Nanobody side chains at the strand face of a STAS domain

A histidine with acidic neighbours marks one side of the nanobody's site on this STAS domain-containing protein. The rest of the site lies mostly on strands, where aliphatic side chains mix with threonines and charged residues. Structures and outcomes alike are computed here, and no affinity has been measured.

The target sequence is: MTTDPGFHYEIEKTQDDIKGRITTVTCHGRLTSEKASKFKEAIKPIIADGGKIIVDFADVSYLDSSGLGALVGVKVSALHKGLCTLDLINISDRIKDLLRLANLTKLFSS

The starting nanobody is: EVQLVESGGGLVQAGGSLRLSCAASGSTLGILITRWYRQAPGKQRELVASIFASGRTYYVDSVKGRFTISRDNAENTLYLQMNSLKPEDTAVYYCWDLQDLDGLEQYWGQGTQVTVSS

Predicted starting complex, target first:
């Protein structure tokens, strides 16, 4: 049984006169296991609100298959919602490589 | 055009303090996220601290309790107060701002050198 208390995030919402609602989710640590599920649950209501979602991985060092699945899941959910975009920024070279190996680069390149 | 200009770096003894400034022009600083990064010789650039549009802050563990990031909206300026400086804090410090003008764009300053002597 593993626990990873290191993954956490901050959610900030702003209104832009031209862009509308922008929600920034700044992430820290390692996105794995049970934290992946918590991440999905945190993003779900933001997707329901619609608008522009920026997921910022500047301080995320690692993700496993659960974390990758969570990212794909929230991106697909945003696409299905309509009037909602989700951009992943500041990903490390390691995570870029993981996306490439999983053939997911185009999903996150909009 | 958006420009970020850092100042306030210099040579200081261990245990000392410095205050860095980053003056912005061409756009309002901190509409989304604004940060300080640093790059020590031979190392990759690393995050130091973030300040969000709300005013909420984040610090990496190595500087928590010693550094304070802040923003003066009237002067369009970001600050980093660095206390209890250590030799391992020696680096070029860069300010960074995230803008969504015509797509998401990141802007960097030219950097300011901080050297902490023992």

Numbering is sequential along each chain and follows no antibody scheme. In the starting model, binder L32 and I33 of CDR1 rest on target I22 and T24, and binder R35 forms a salt bridge with target D56. CDR2 covers target E12, T26 and H28, framework L47 meets target D59, and CDR3 reaches target K19, K52, I54, D87 and I89. Every swap is in the binder, and each design is built on and compared with the best design so far, initially the starting one.

The first design, Y58R, is predicted to impair binding. The CDR2 tyrosine lies against target H28 and hydrogen bonds to both H28 and D59, whereas the arginine variant cannot be placed reliably on the target. Arginine could in principle pair with the aspartate, but it probably cannot replace a flat ring that holds a hydroxyl in position.

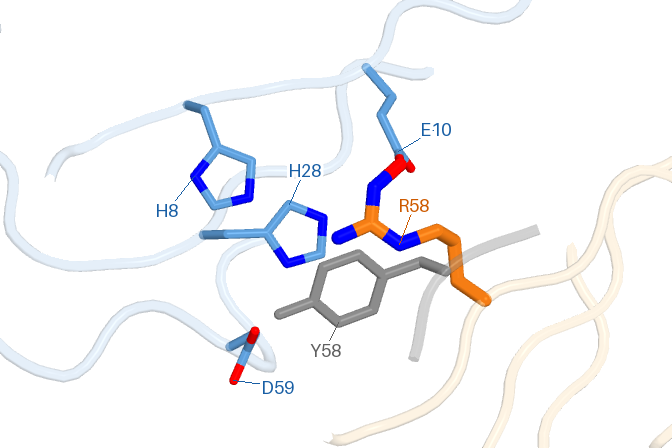
Y58R near target H8, E10, H28 and D59, with the old side chain gray, the new one orange and target residues blue. Throughout, dashed lines are the polar contacts of just the one model drawn; the discussion ignores those that don't recur across predictions.

Q106E is expected to reduce affinity. This CDR3 glutamine only grazes target N90, and with glutamate the binding arrangement becomes uncertain. So light a contact explains little, although an added negative charge may be unwelcome on a face already rich in carboxylates.

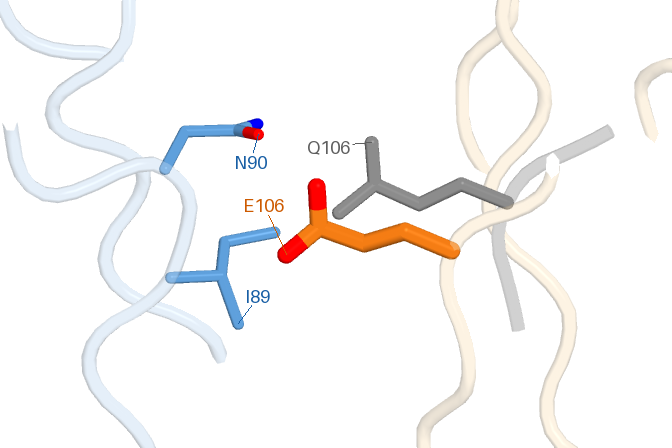
Q106E beside target I89 and N90.

The design I33L/D100Y is predicted to improve binding greatly. In CDR1, the isoleucine's contact with target T24 gives way to a leucine that brushes T24, T26 and D56. In CDR3, the aspartate lay against target K19 and K52, with a salt bridge to K52. Tyrosine gives up that bridge but keeps both lysines and also reaches target I22 and I54. Its ring plausibly suits a patch of isoleucines and lysine hydrocarbon stems, though this comparison cannot divide the credit between the swaps. Both are carried forward.

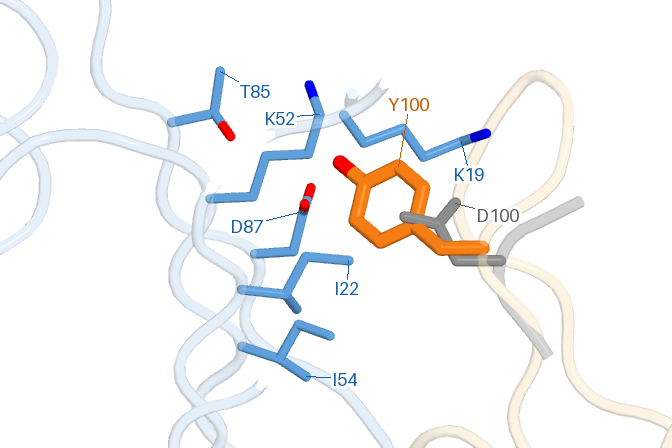
D100Y among target K19, I22, K52, I54, T85 and D87.

Y100H gives a poorer predicted binder. Histidine retains target I22 but loses K19, K52 and I54. The smaller, more polar ring apparently cannot span the patch that tyrosine covers.

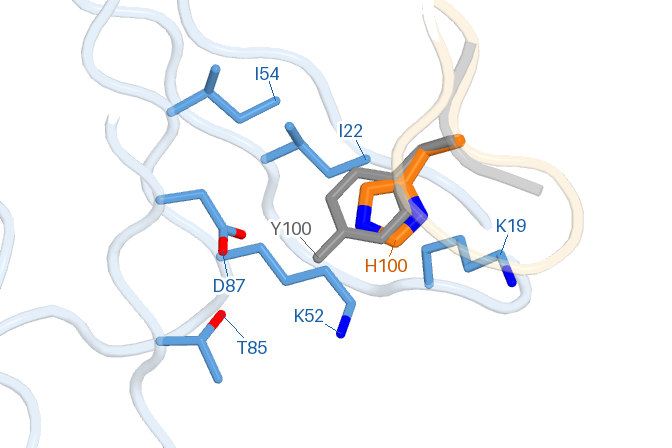
Y100H with target K19, I22, K52 and I54.

With L104Y, binding is predicted to weaken sharply. The CDR3 leucine sits against target I54 and D87, and the tyrosine variant finds no dependable placement. A long, rigid ring may simply not fit where the compact leucine does.

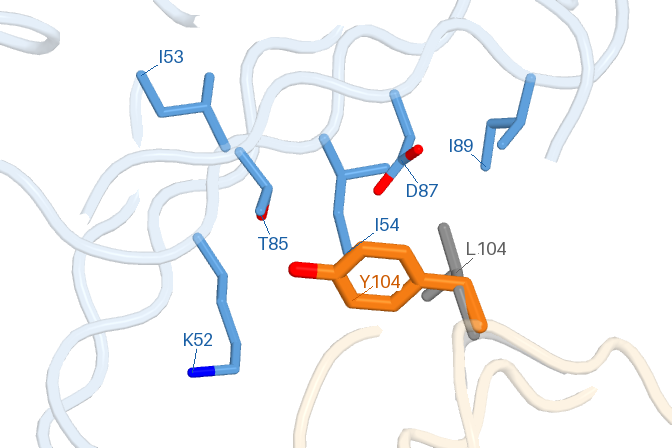
L104Y facing target I54, D87 and I89.

R56G is expected to enhance affinity. At this stage the CDR2 arginine lies along target E10 and forms a salt bridge with E12, while glycine makes no lasting contact. Its neighbours gain, however: binder F52 now reaches target E10, and the backbone of binder S54 hydrogen bonds to target E12. Removing the long side chain may let the loop settle closer, which could be worth more than an exposed salt bridge. G56 joins the best design so far.

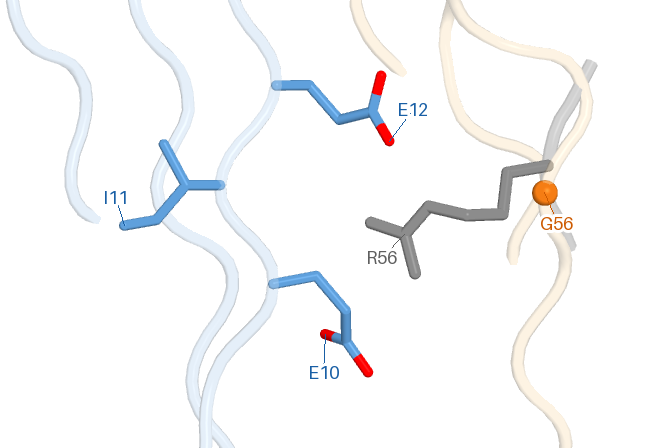
R56G next to target E10, I11 and E12.

The reversion L33I is predicted to impair binding severely. Leucine's light touches on target T24, T26 and D56 are replaced by firmer contact with T24 alone. The two side chains are isomers, so shape is the likely cause, with isoleucine branching closer to the backbone. Tested alone, position 33 thus matters more than its faint contacts suggest.

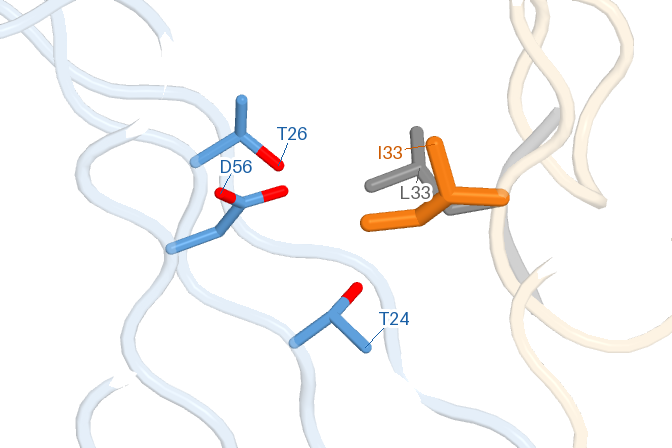
L33I against target T24, T26 and D56.

A53I makes a much poorer predicted binder. The CDR2 alanine just skims target E12 and T14, and isoleucine leaves the complex without a well-defined arrangement. A bulky branched group may crowd the place where the loop approaches the strand.

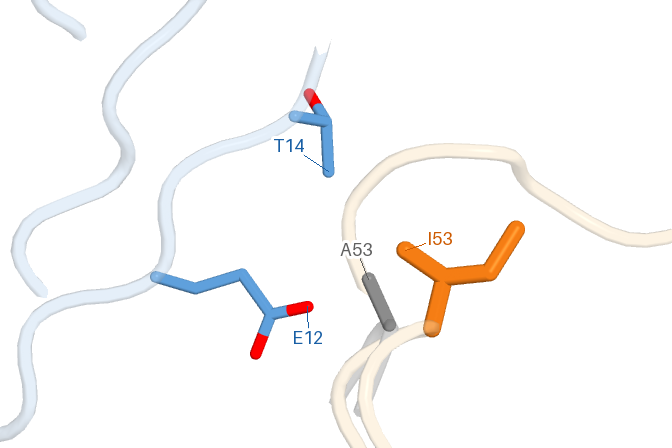
A53I close to target E12 and T14.

The pair L101E/Q106H is expected to reduce affinity greatly. In the best design so far, the backbone of binder L101 hydrogen bonds to target K19, and binder Q106 now hydrogen bonds to target N90. The double variant has no trustworthy docked structure, and the loss cannot be assigned to either CDR3 swap.

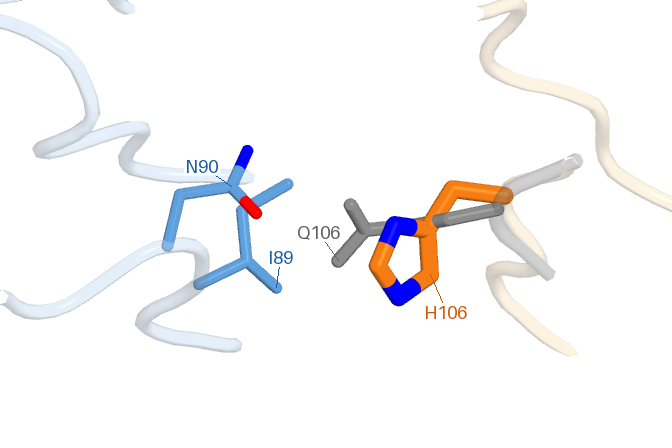
Q106H laid onto the earlier design's pose, near target I89 and N90.

A53P leaves predicted binding essentially unchanged. Proline rests more fully on target E12 than alanine does, and binder Y58 gains contact with target D59, but neither brings a net benefit. The position seems to accept a compact ring more readily than isoleucine's projecting branches. Alanine is retained.

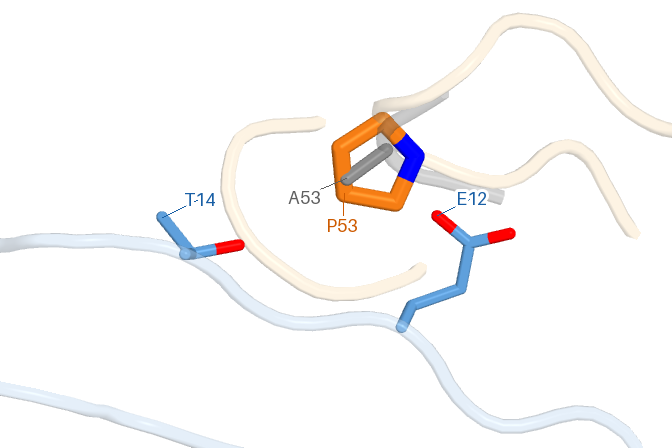
A53P with target E12 and T14.

T34L is predicted to strengthen binding. Neither threonine nor leucine at this CDR1 position makes steady contact with the target, yet binder Y100 gains a hydrogen bond to target D87. The effect is presumably indirect, perhaps through packing within the nanobody that adjusts its loops. L34 is carried forward.

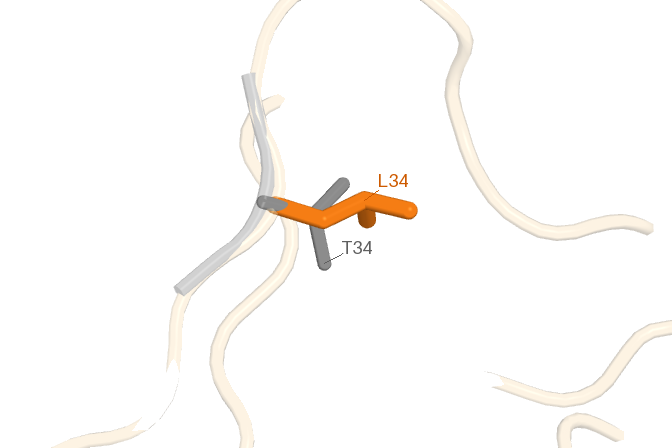
T34L, with no target residue near enough to be drawn.

F52L/D102E yields a far poorer predicted binder. Binder F52 spreads across target E10, E12 and T26, while binder D102 has no persistent target contact. With both replaced, the nanobody's placement is uncertain. Loss of the broad CDR2 ring is a natural suspect, but neither swap is tested alone.

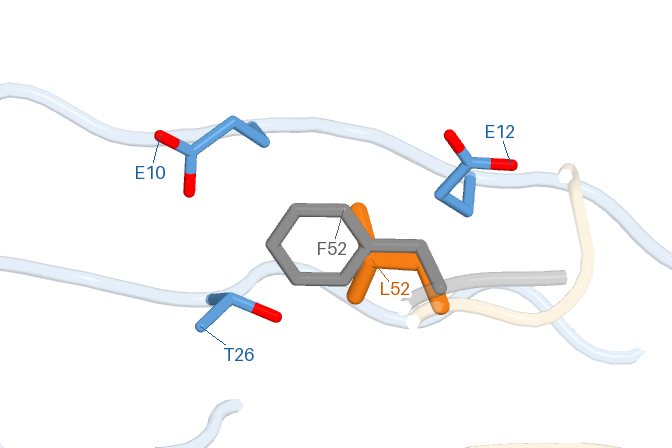
F52L over target E10, E12 and T26.

For Y100P, the prediction is much weaker binding. Tyrosine now both covers target K19, I22, K52 and I54 and hydrogen bonds to D87, and the proline variant has no reliable fit. Like histidine, proline lacks the reach of tyrosine, and it may also distort the CDR3 backbone.

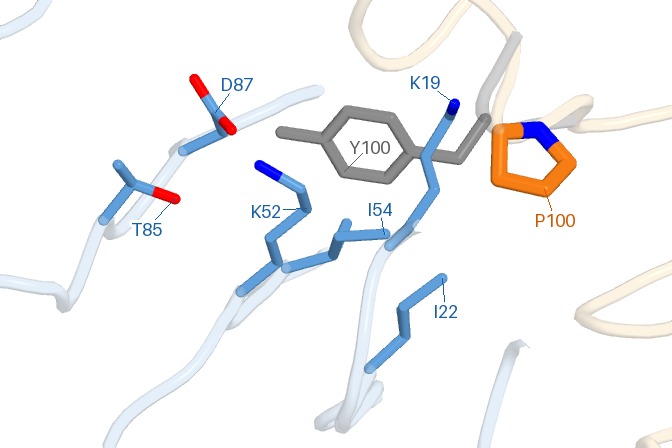
Y100P laid onto the earlier design's pose, among target K19, I22, K52, I54 and D87.

The reversion G56R is expected to reduce affinity substantially. Arginine recovers its contact with target E10 and its salt bridge to E12, where glycine has neither. Meanwhile binder L33 loses target T26, binder F52 loses target E10, and binder Q106 loses its hydrogen bond to target N90. Losses in all three loops suggest that accommodating the arginine shifts the whole nanobody.

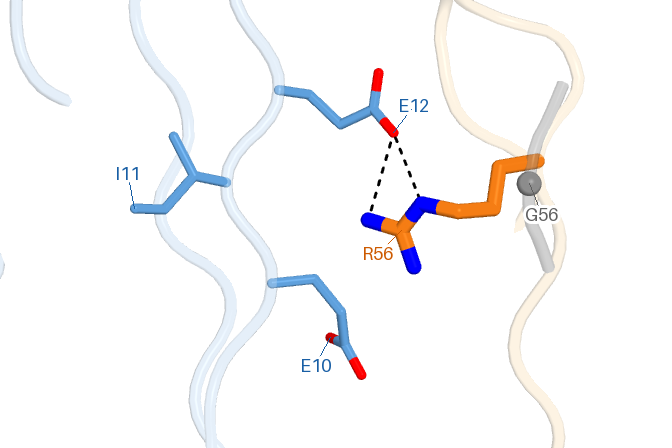
G56R alongside target E10, I11 and E12.

Y58D is predicted to weaken binding drastically. The tyrosine's contact with target H28 and its hydrogen bonds to H28 and D59 give way to an ill-defined complex. Aspartate is short and would bring negative charge near target D59. Since arginine also fares poorly, the ring and its hydroxyl probably matter more than either charge.

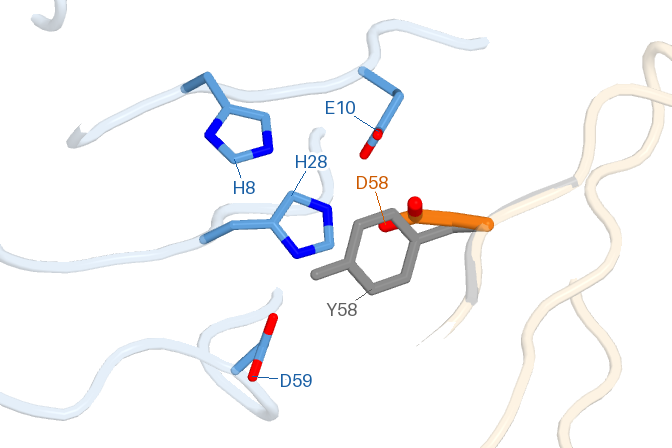
Y58D laid onto the earlier design's pose, near target H8, E10, H28 and D59.

L104R is a far poorer predicted binder as well. Leucine's contacts with target I54 and D87 are replaced by no credible arrangement, despite the chance of a salt bridge to D87. Taken with the tyrosine result, this suggests a space suited to a modest, nonpolar side chain.

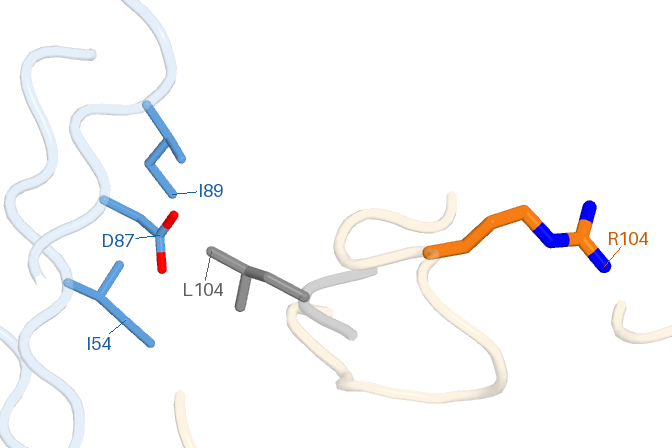
L104R laid onto the earlier design's pose, by target I54, D87 and I89.

Combining L101E/D102E is predicted to impair binding heavily. Binder L101 contributes its backbone hydrogen bond to target K19, binder D102 has no regular partner, and the variant cannot be docked with certainty. Glutamate could make the same backbone bond, so the contacts do not explain the loss. Each swap has now appeared in another unfavorable pair, but never by itself.

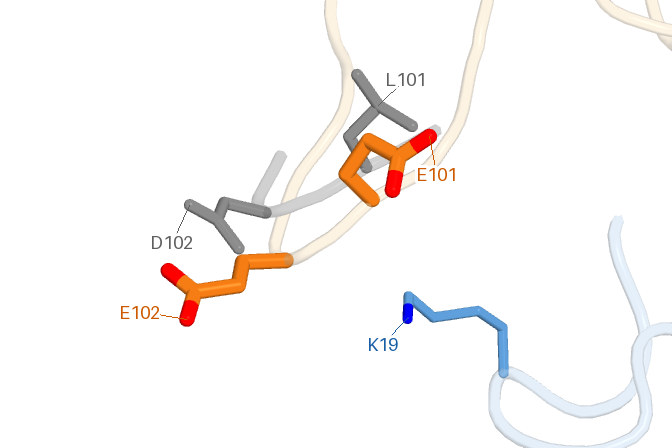
L101E/D102E near target K19.

Q106Y is expected to reduce affinity by a large margin. Glutamine hydrogen bonds to target N90, whereas tyrosine leaves the binding geometry unresolved. Two amides can pair as donor and acceptor, and a bulky ring probably cannot reproduce that arrangement.

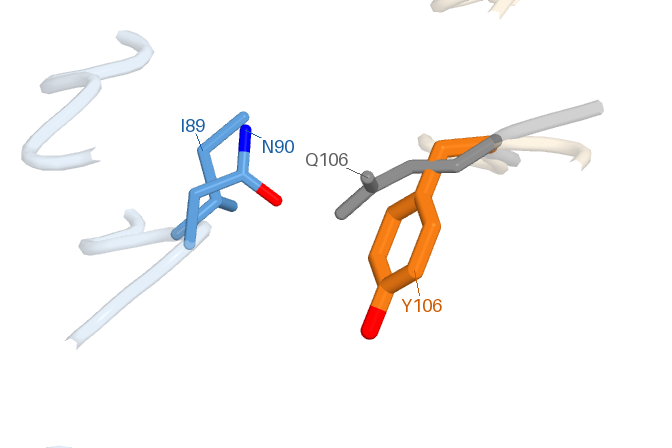
Q106Y at target I89 and N90.

Q106M is predicted to weaken binding. Methionine remains close to target I89 and N90 but only brushes them, and the hydrogen bond is gone. Because it resembles glutamine in length and flexibility, the result points to the neutral amide as the useful feature, consistent with the glutamate and tyrosine variants.

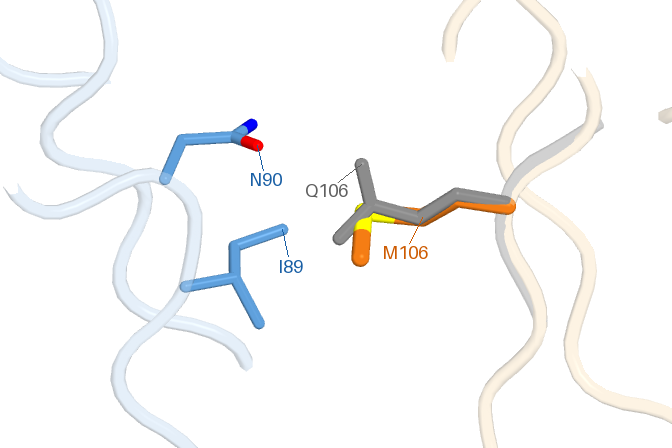
Q106M adjoining target I89 and N90.

The best design overall is I33L/T34L/R56G/D100Y. It is a far better predicted binder than the starting nanobody, and its interface is modelled with confidence.

Its sequence is: EVQLVESGGGLVQAGGSLRLSCAASGSTLGILLLRWYRQAPGKQRELVASIFASGGTYYVDSVKGRFTISRDNAENTLYLQMNSLKPEDTAVYYCWDLQYLDGLEQYWGQGTQVTVSS

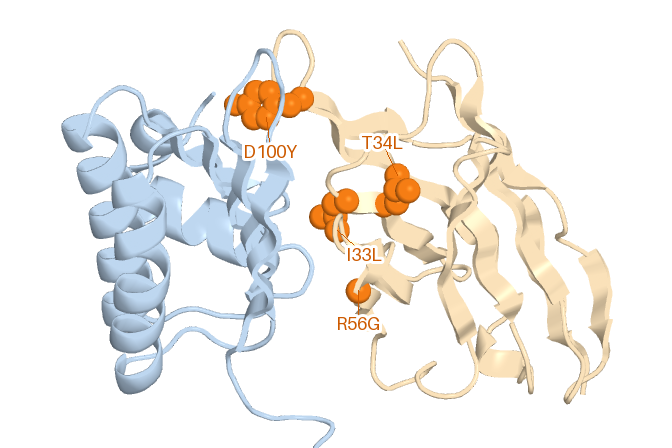
The whole final complex, with the target pale blue, the binder pale orange and side chains that differ from the start as orange spheres.

On this target, the predictions favor well-placed rings and compact nonpolar side chains over additional charge pairs. Binder position 100 wants a tyrosine, broad enough to cover target K19, I22, K52 and I54 and able to hydrogen bond to D87. Binder position 58 wants another, against target H28 and D59. Leucine is preferred at binder 33, over target T26, and at binder 104, against target I54 and D87, while leucine at binder 34 seems to help indirectly. A glutamine at binder 106 supplies the amide for target N90.

Near target E10 and E12, the models favor a CDR2 with little bulk around F52 and S54: glycine at binder 56, and alanine or proline at binder 53. Binder F52 and the L101 backbone bond to target K19 are sensible to preserve, although these positions are changed only in pairs. The salt bridge from binder R35 to target D56 and the contacts of binder L32, L47 and L98 persist but remain untested. The predictions argue against charged replacements at binder 58, 104 and 106, arginine at 56, isoleucine at 33 or 53, large rings at 104 or 106, and smaller side chains at 100.